The starting design is a nanobody modelled against a response regulatory domain-containing protein from Acidobacteriota.

Target: MPPRKTSRSPRPLILVIDENEQNRVMLRFYLTKEYYDVVEALTSQEAFQKAMEMPPDLVMIDLNNPHLSGVLTAQRLRSIQGMSHVPIIAYAGPDSQACRDAVLASGCDAYVIKPVNPSVMMNVIKSQLHRRSTGVLPSSDVTQLIFAAK

Starting nanobody: QVQLQESGGGLVQAGGSLRLSCAASGRTISDYDMGWFRKAPGKEREFVAAIHRDRDITYYADSVKGRFAFSRDNAKNTVYLQMNSLKPEDTAVYYCVAFDLDLEDGDGLFGKGYWGQGTQVTVSS

Modelled complex:
């Protein structure tokens, strides 16, 4: 069921922060299948402005962007009224120990290593949205928060 | 590996119809989730329609829902976008894409998209 153009939809709103058009295209493709509303941003500043205008229910950040500090972006977004606990999923790749260290250092709620099966990503999104709606705190075992291609 | 070639674009009056084709070679389209995207001057590439390899379930952007129909013909290794009730705002270059989930480079979140060259659709008022 598509969202209404002029009113806040009951569908979760996902903010995607990614300079890579291919990633944004593929995310919109699969997120639309799951009946999510999608807002895209190419930069941290654009993301902040869009989140101020319409706070998202979940944020996705590509950490491979050389012009983006994931830590600073996440901190800035969480300073917005009503967004202090917004779930943030970071993704990066290709898989390596350095990549895994970098995603964990970002301080996000869940981490996805590129490439990943879309169904795995959609399940991560559903899990994070469920935690927000129920108030369940994230796991302290960070290895349970890293998802990779399978 | 898969190569896509769009065709069927052209000039049409508002209210008219066009059928776009996207013929694939190199690989079988049944292995791919496929999409149509469009790019108008001064705008970013915009999602139009998707067809999933699993049971050919289709999804459409709100701006085209009810007017466009996406279909797949595996025997011809071709997908189609039937565009009805065209409006001037549908004017764009239309691109076909196949998403290969057998991924590889570090930029690809879900693997890699293979894009056609695009076909111009112009809707006159």
């Amino acid at each position: 069921m598509p969202p209404r153009k002029t009113s806040r939809s009951p569908r979760p709103l996902i903010l995607v922060i990614d300079e890579n058009e291919q990633n944004r295209v593929m995310l919109r493709f699969y997120l639309t299948k799951e009946y999510y509303d999608v807002v895209e941003a190419l930069t941290s500043q654009e993301a902040f402005q869009k989140a101020m205008e319409m706070p998202p229910d979940l944020v996705m950040i590509d950490l491979n962007n050389p012009h983006l500090s994931g830590v600073l972006t996440a901190q800035r977004l969480r300073s917005i009224q009503g967004m202090s606990h917004v779930p943030i999923i970071a993704y990066a790749g290709p898989d390596s120990q350095a990549c895994r260290d970098a995603v964990l250092a970002s301080g996000c709620d869940a981490y996805v290593i590129k490439p990943v099966n879309p169904s795995v990503m959609m399940n991560v999104i559903k899990s994070q949205l469920h935690r927000r709606s129920t108030g369940v705190l994230p796991s302290s075992d960070v290895t349970q928060l890293i998802f990779a291609a399978k | 590996q898969v190569q896509l070639q769009e065709s069927g674009g052209g000039l049409v009056q508002a209210g008219g119809s066009l059928r776009l084709s996207c013929a694939a070679s190199g690989r079988t389209i049944s292995d791919y989730d496929m999409g149509w995207f469009r790019k108008a001057p001064g705008k970013e590439r915009e999602f139009v329609a998707a067809i999933h390899r699993d049971r050919d379930i289709t999804y459409y952007a709100d701006s085209v829902k009810g007017r466009f129909a996406f279909s797949r013909d595996n025997a011809k290794n071709t997908v189609y976008l039937q565009m009805n009730s065209l409006k001037p705002e549908d004017t764009a270059v239309y691109y076909c894409v196949a998403f290969d989930l057998d991924l590889e480079d570090g930029d690809g979140l879900f693997g890699k998209g293979y894009w056609g060259q695009g076909t111009q659709v112009t809707v006159s008022s």

Numbering runs sequentially along each chain, without an antibody scheme. The binder's framework and CDRs lie along the target helix bearing V25, M26, F29 and Y30, while framework R45 forms a salt bridge with target E21. CDR3 places L109 and F110 between that helix and the target stretch from K114 to M121. All structures and effects described here come from computation, not from experiment.

We begin in CDR3 with L101->P/L103->G/G111->S. L101 rests on target P118, L103 rests on P115, and G111 grazes M26. The combination is predicted to be harmless but no improvement, so the starting design remains the running best. The pose shifts: P101 touches target Y30 and P118, G103 lets go, and S111 makes a backbone hydrogen bond to Q22, while binder L109 loses its bond to target N23. Gains and losses may cancel.

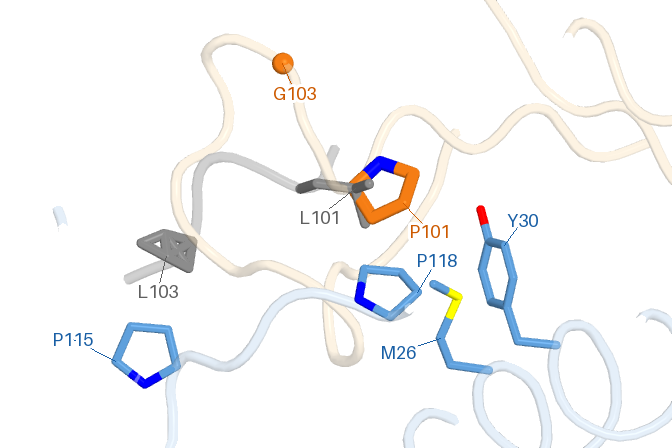
L101->P and L103->G near target Y30, P115 and P118, with old side chains gray, new ones orange and target residues blue. Dashes in these pictures mark polar contacts in a single prediction; the text goes by what most predictions agree on, which may be fewer bonds.

L101->D puts a charge in place of the leucine against target P118. This mutant ranks lower. The aspartate finds no steady partner, binder D33 loses its hydrogen bond to target Y30, and binder F99 leaves target V25. A carboxylate probably suits the nonpolar proline ring poorly.

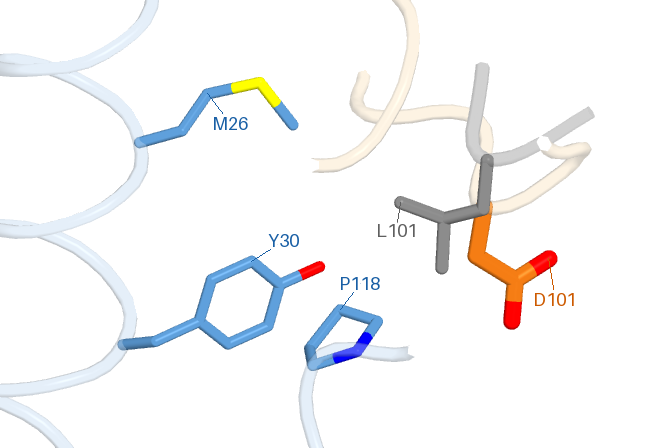
L101->D beside target M26, Y30 and P118.

In CDR1, D33->L replaces an aspartate that touches target F29 and hydrogen-bonds to Y30. It is predicted to be very harmful. No reliable pose emerges, so there are no new contacts to read, but leucine cannot accept that hydrogen bond, which may explain the drop.

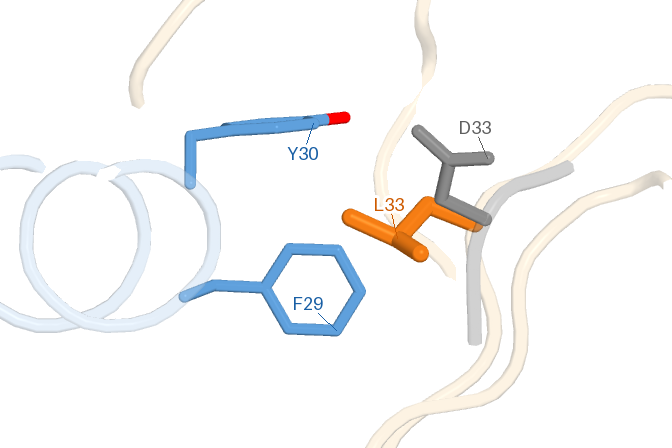
D33->L, overlaid on the earlier pose, with target F29 and Y30.

L101->D/L103->S/L109->F alters the leucines on target P118 and P115, together with L109, which nestles among target N23, L27, Y91, K114 and M121. The mutant underperforms in silico. D101 still touches P118, S103 disengages, and F109 keeps the leucine's contacts while adding packing against target M60 and V116. L101->D is a suspect, having ranked lower alone, but the effects cannot be separated here.

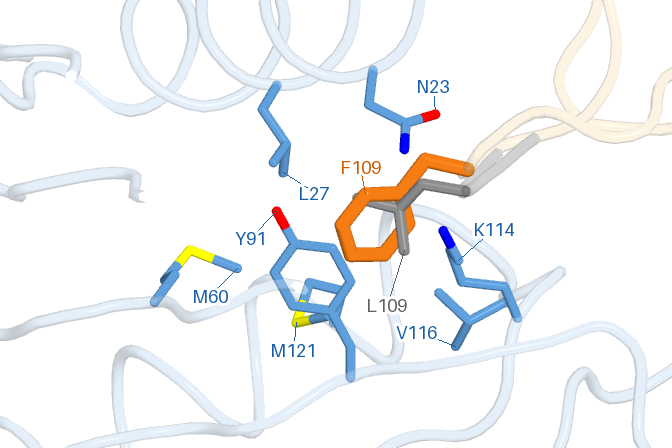
L109->F among target N23, L27, M60, Y91, K114, V116 and M121.

G35->A adds a methyl group to a CDR1 glycine that only brushes target F29. It ranks far worse, and its placement is uncertain. The glycine probably leaves room for the target's ring, so a residue can matter even when it makes little contact.

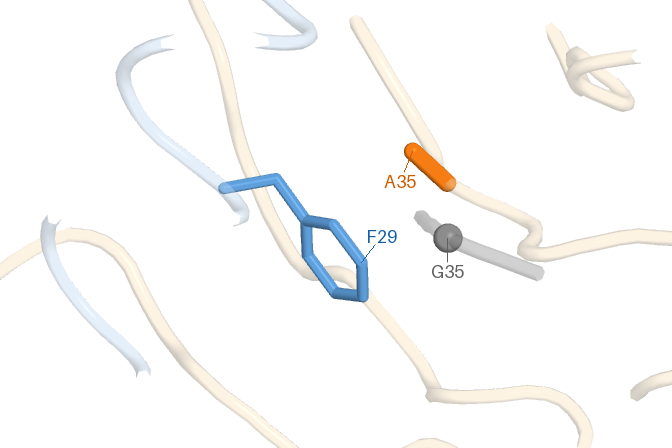
G35->A next to target F29.

F99->V shrinks the CDR3 side chain covering target V25, M26 and F29. The mutant ranks much lower and yields no dependable complex. Short, branched valine likely cannot span this hydrophobic face of the helix.

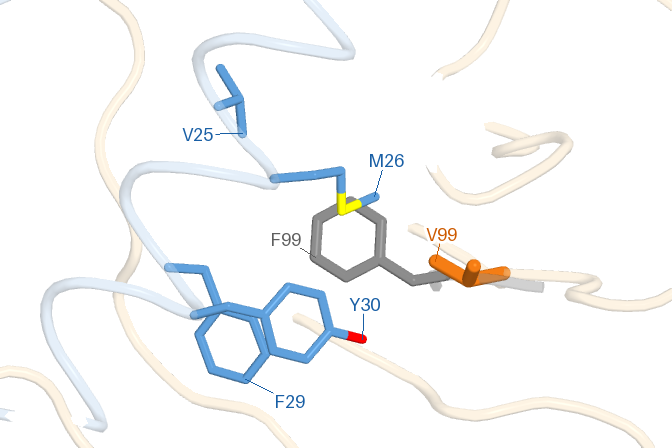
F99->V facing target V25, M26, F29 and Y30.

In CDR2, A50->V enlarges an alanine lying against target F29. This is predicted to be harmful, and the pose becomes uncertain. As at binder position 35, space around the ring seems tight.

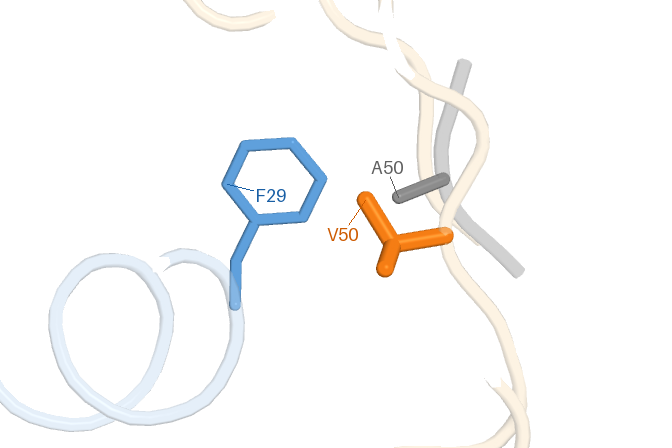
A50->V beside target F29.

F110->W expands the ring seated among target M26, L27, Y30, V116, P118 and M121. It underperforms badly in silico, with no trustworthy pose. A pocket that fits phenylalanine may be too small for an indole.

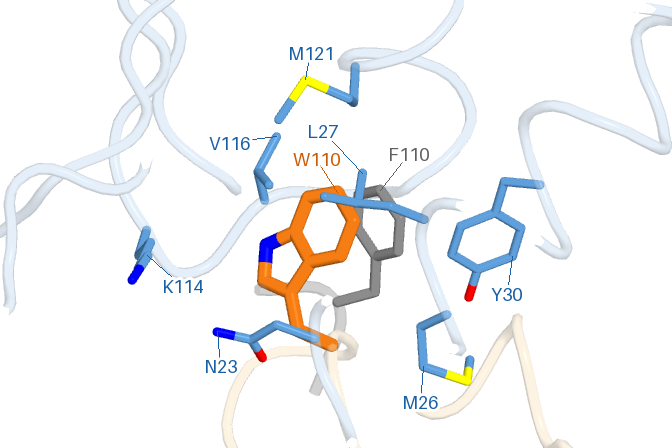
F110->W amid target M26, L27, Y30, V116 and M121.

F99->L/L103->F/G106->N changes the ring on target V25, M26 and F29, the leucine on P115, and a glycine skimming target G93 and P94. The mutant ranks far lower and cannot be placed reliably. Losing the F99 ring is a plausible cause, given the valine result, although either other mutation could contribute.

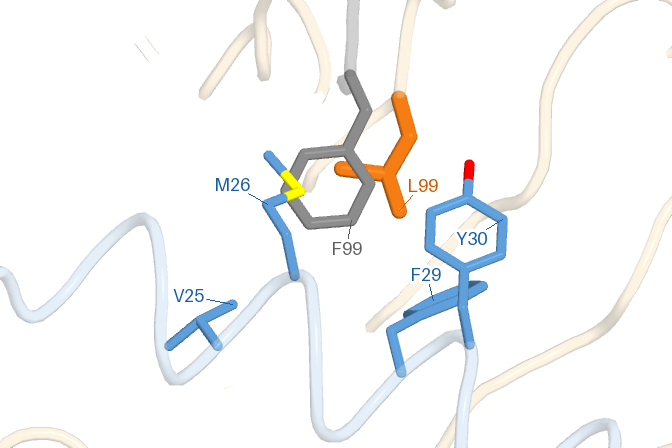
F99->L with target V25, M26, F29 and Y30.

F99->M offers a flexible chain to that same patch of target V25, M26 and F29. It ranks worse. Methionine keeps those partners, and the binder even gains contacts from Y59 to target T32 and from G111 to target Q22. Contacts alone do not explain the result; perhaps a rigid, flat ring packs better.

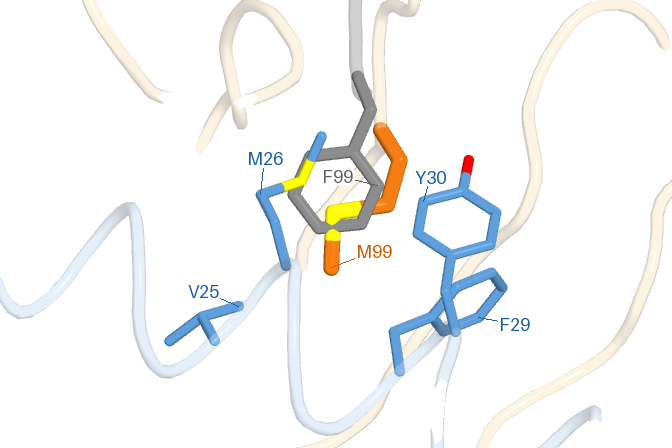
F99->M against target V25, M26, F29 and Y30.

D33->Y puts an aromatic residue where aspartate meets target F29 and Y30. The predicted harm is large, and no convincing pose results. Both replacements at this position are bulkier and uncharged, suggesting a need for a compact hydrogen-bond acceptor.

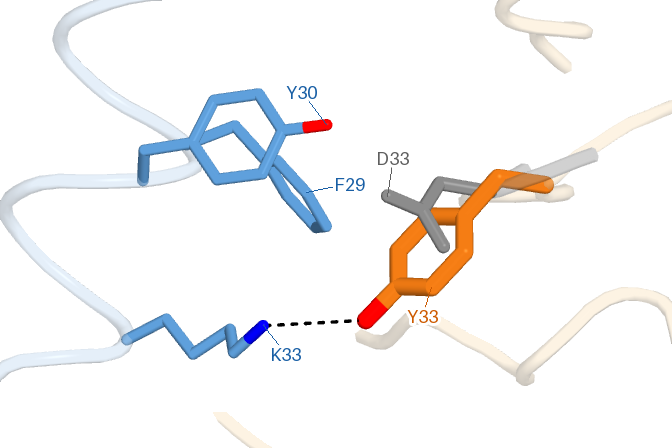
D33->Y near target F29, Y30 and K33.

L109->F now appears alone, replacing the leucine among target N23, L27, Y91, K114 and M121. It ranks about level with the running best and is not kept. The backbone bond to target V116 survives, but the residue leaves N23, Y91 and K114 and reaches Y30, P118 and M122. This site apparently accommodates another large hydrophobe, which points toward the other mutations in L101->D/L103->S/L109->F as its trouble.

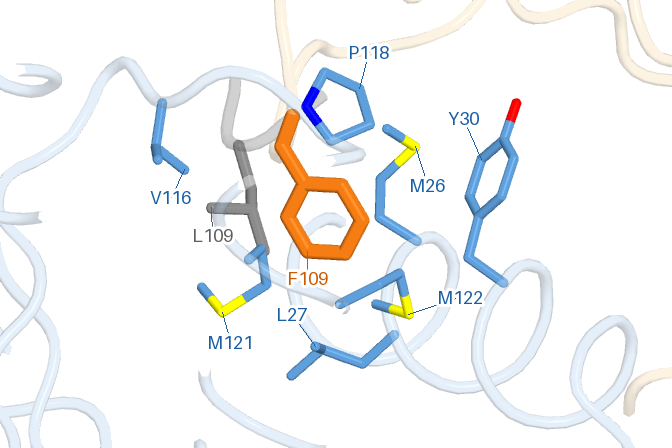
L109->F, with the old binder overlaid on the new pose, near target L27, Y30, V116, P118, M121 and M122.

L109->G removes that same side chain from its niche by target L27, Y91 and M121. The mutant ranks far worse, without a well-defined pose. Glycine could in principle keep the backbone hydrogen bonds, so lost hydrophobic packing and added loop flexibility are the likelier causes.

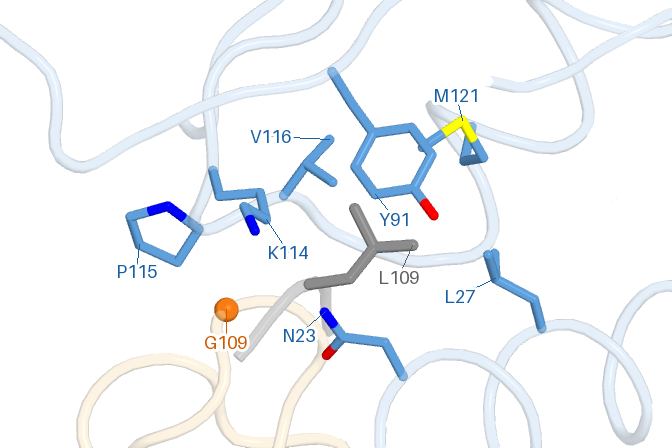
L109->G among target N23, L27, Y91, K114, V116 and M121.

G106->T/D107->Y/G113->L changes CDR3 residues with little contact: G106 grazes target G93 and P94, D107 grazes target N20, N23 and K114, and G113 has no steady partner. The mutant outperforms the starting design in silico and becomes the running best. T106 now meets target P115 and Y107 meets P94. L113 lies against target Q22, V25 and M26, with a backbone hydrogen bond to Q22. Added packing probably outweighs a new like-charge approach of binder E44 to target E46, though no single mutation can take the credit.

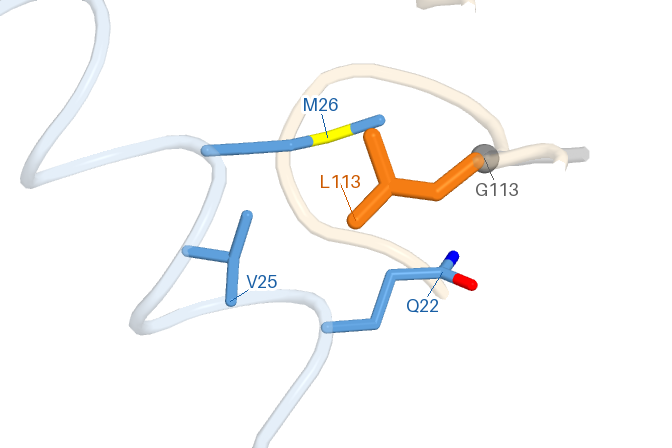
G113->L beside target Q22, V25 and M26.

On this background, G111->E replaces a glycine whose backbone now hydrogen-bonds to target Q22. It is predicted to be strongly harmful, leaving the pose unresolved. A long, charged side chain may crowd the interface or distort the loop; the smaller serine was tolerated earlier, albeit with other mutations.

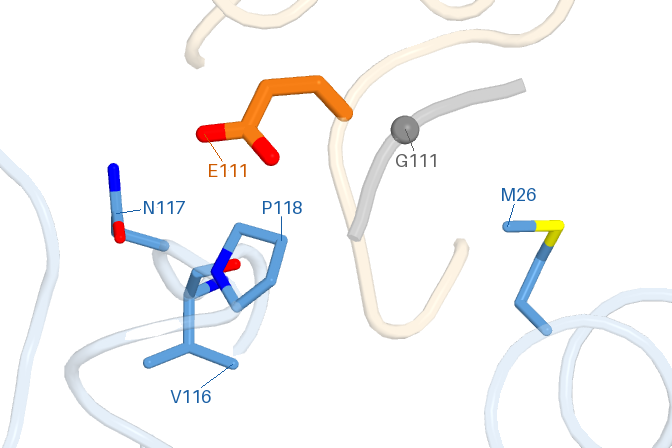
G111->E near target M26, V116, N117 and P118.

H52->L changes a CDR2 histidine that, in the running best, rests on target K33. The mutant ranks far higher and is carried forward. Leucine touches both F29 and K33 of the target. Binder Y59 gains a hydrogen bond to the F29 backbone and a contact with target T32, while binder L109 loses target M121. Leucine probably suits the aromatic ring and lysine's hydrocarbon stem better than polar histidine does.

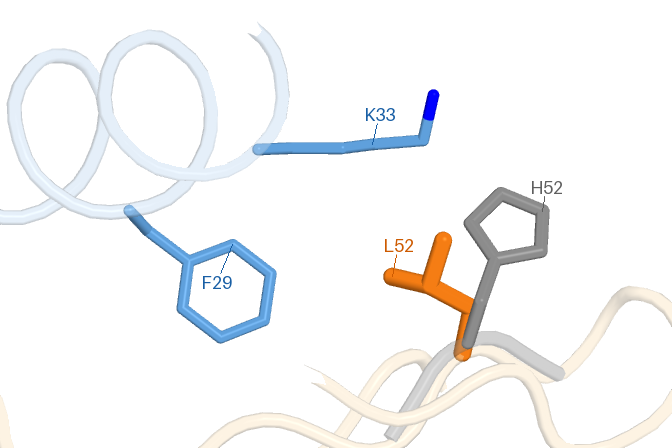
H52->L with target F29 and K33.

The overall best design carries H52->L/G106->T/D107->Y/G113->L. It ranks far higher than the start, and its interface is predicted with confidence.

Final nanobody: QVQLQESGGGLVQAGGSLRLSCAASGRTISDYDMGWFRKAPGKEREFVAAILRDRDITYYADSVKGRFAFSRDNAKNTVYLQMNSLKPEDTAVYYCVAFDLDLEDTYGLFGKLYWGQGTQVTVSS

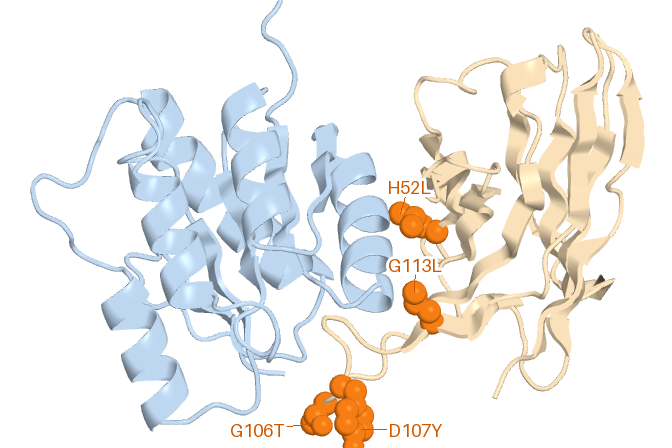
The final complex, with the target pale blue, the binder pale orange and side chains that differ from the start as orange spheres.

The predictions favor a binder that fits closely around target F29: small G35 and A50 to leave room, aromatic F99 across the helix, nonpolar L52 alongside, and compact D33 to hydrogen-bond with target Y30. In CDR3 they favor phenylalanine at 110, leucine or phenylalanine at 109 with its backbone paired to target V116, and a nonpolar residue at 101. T106, Y107 and L113 are favored as a set, with L113 still covering target Q22, V25 and M26 in the final model. Framework F37 and F47 add packing along the helix, while R45 and D62 form salt bridges with target E21 and R11, respectively. The predictions argue against extra bulk at binder positions 33, 35, 50 and 110, negative charge at 101 or 111, and giving up the ring at 99 or the side chain at 109.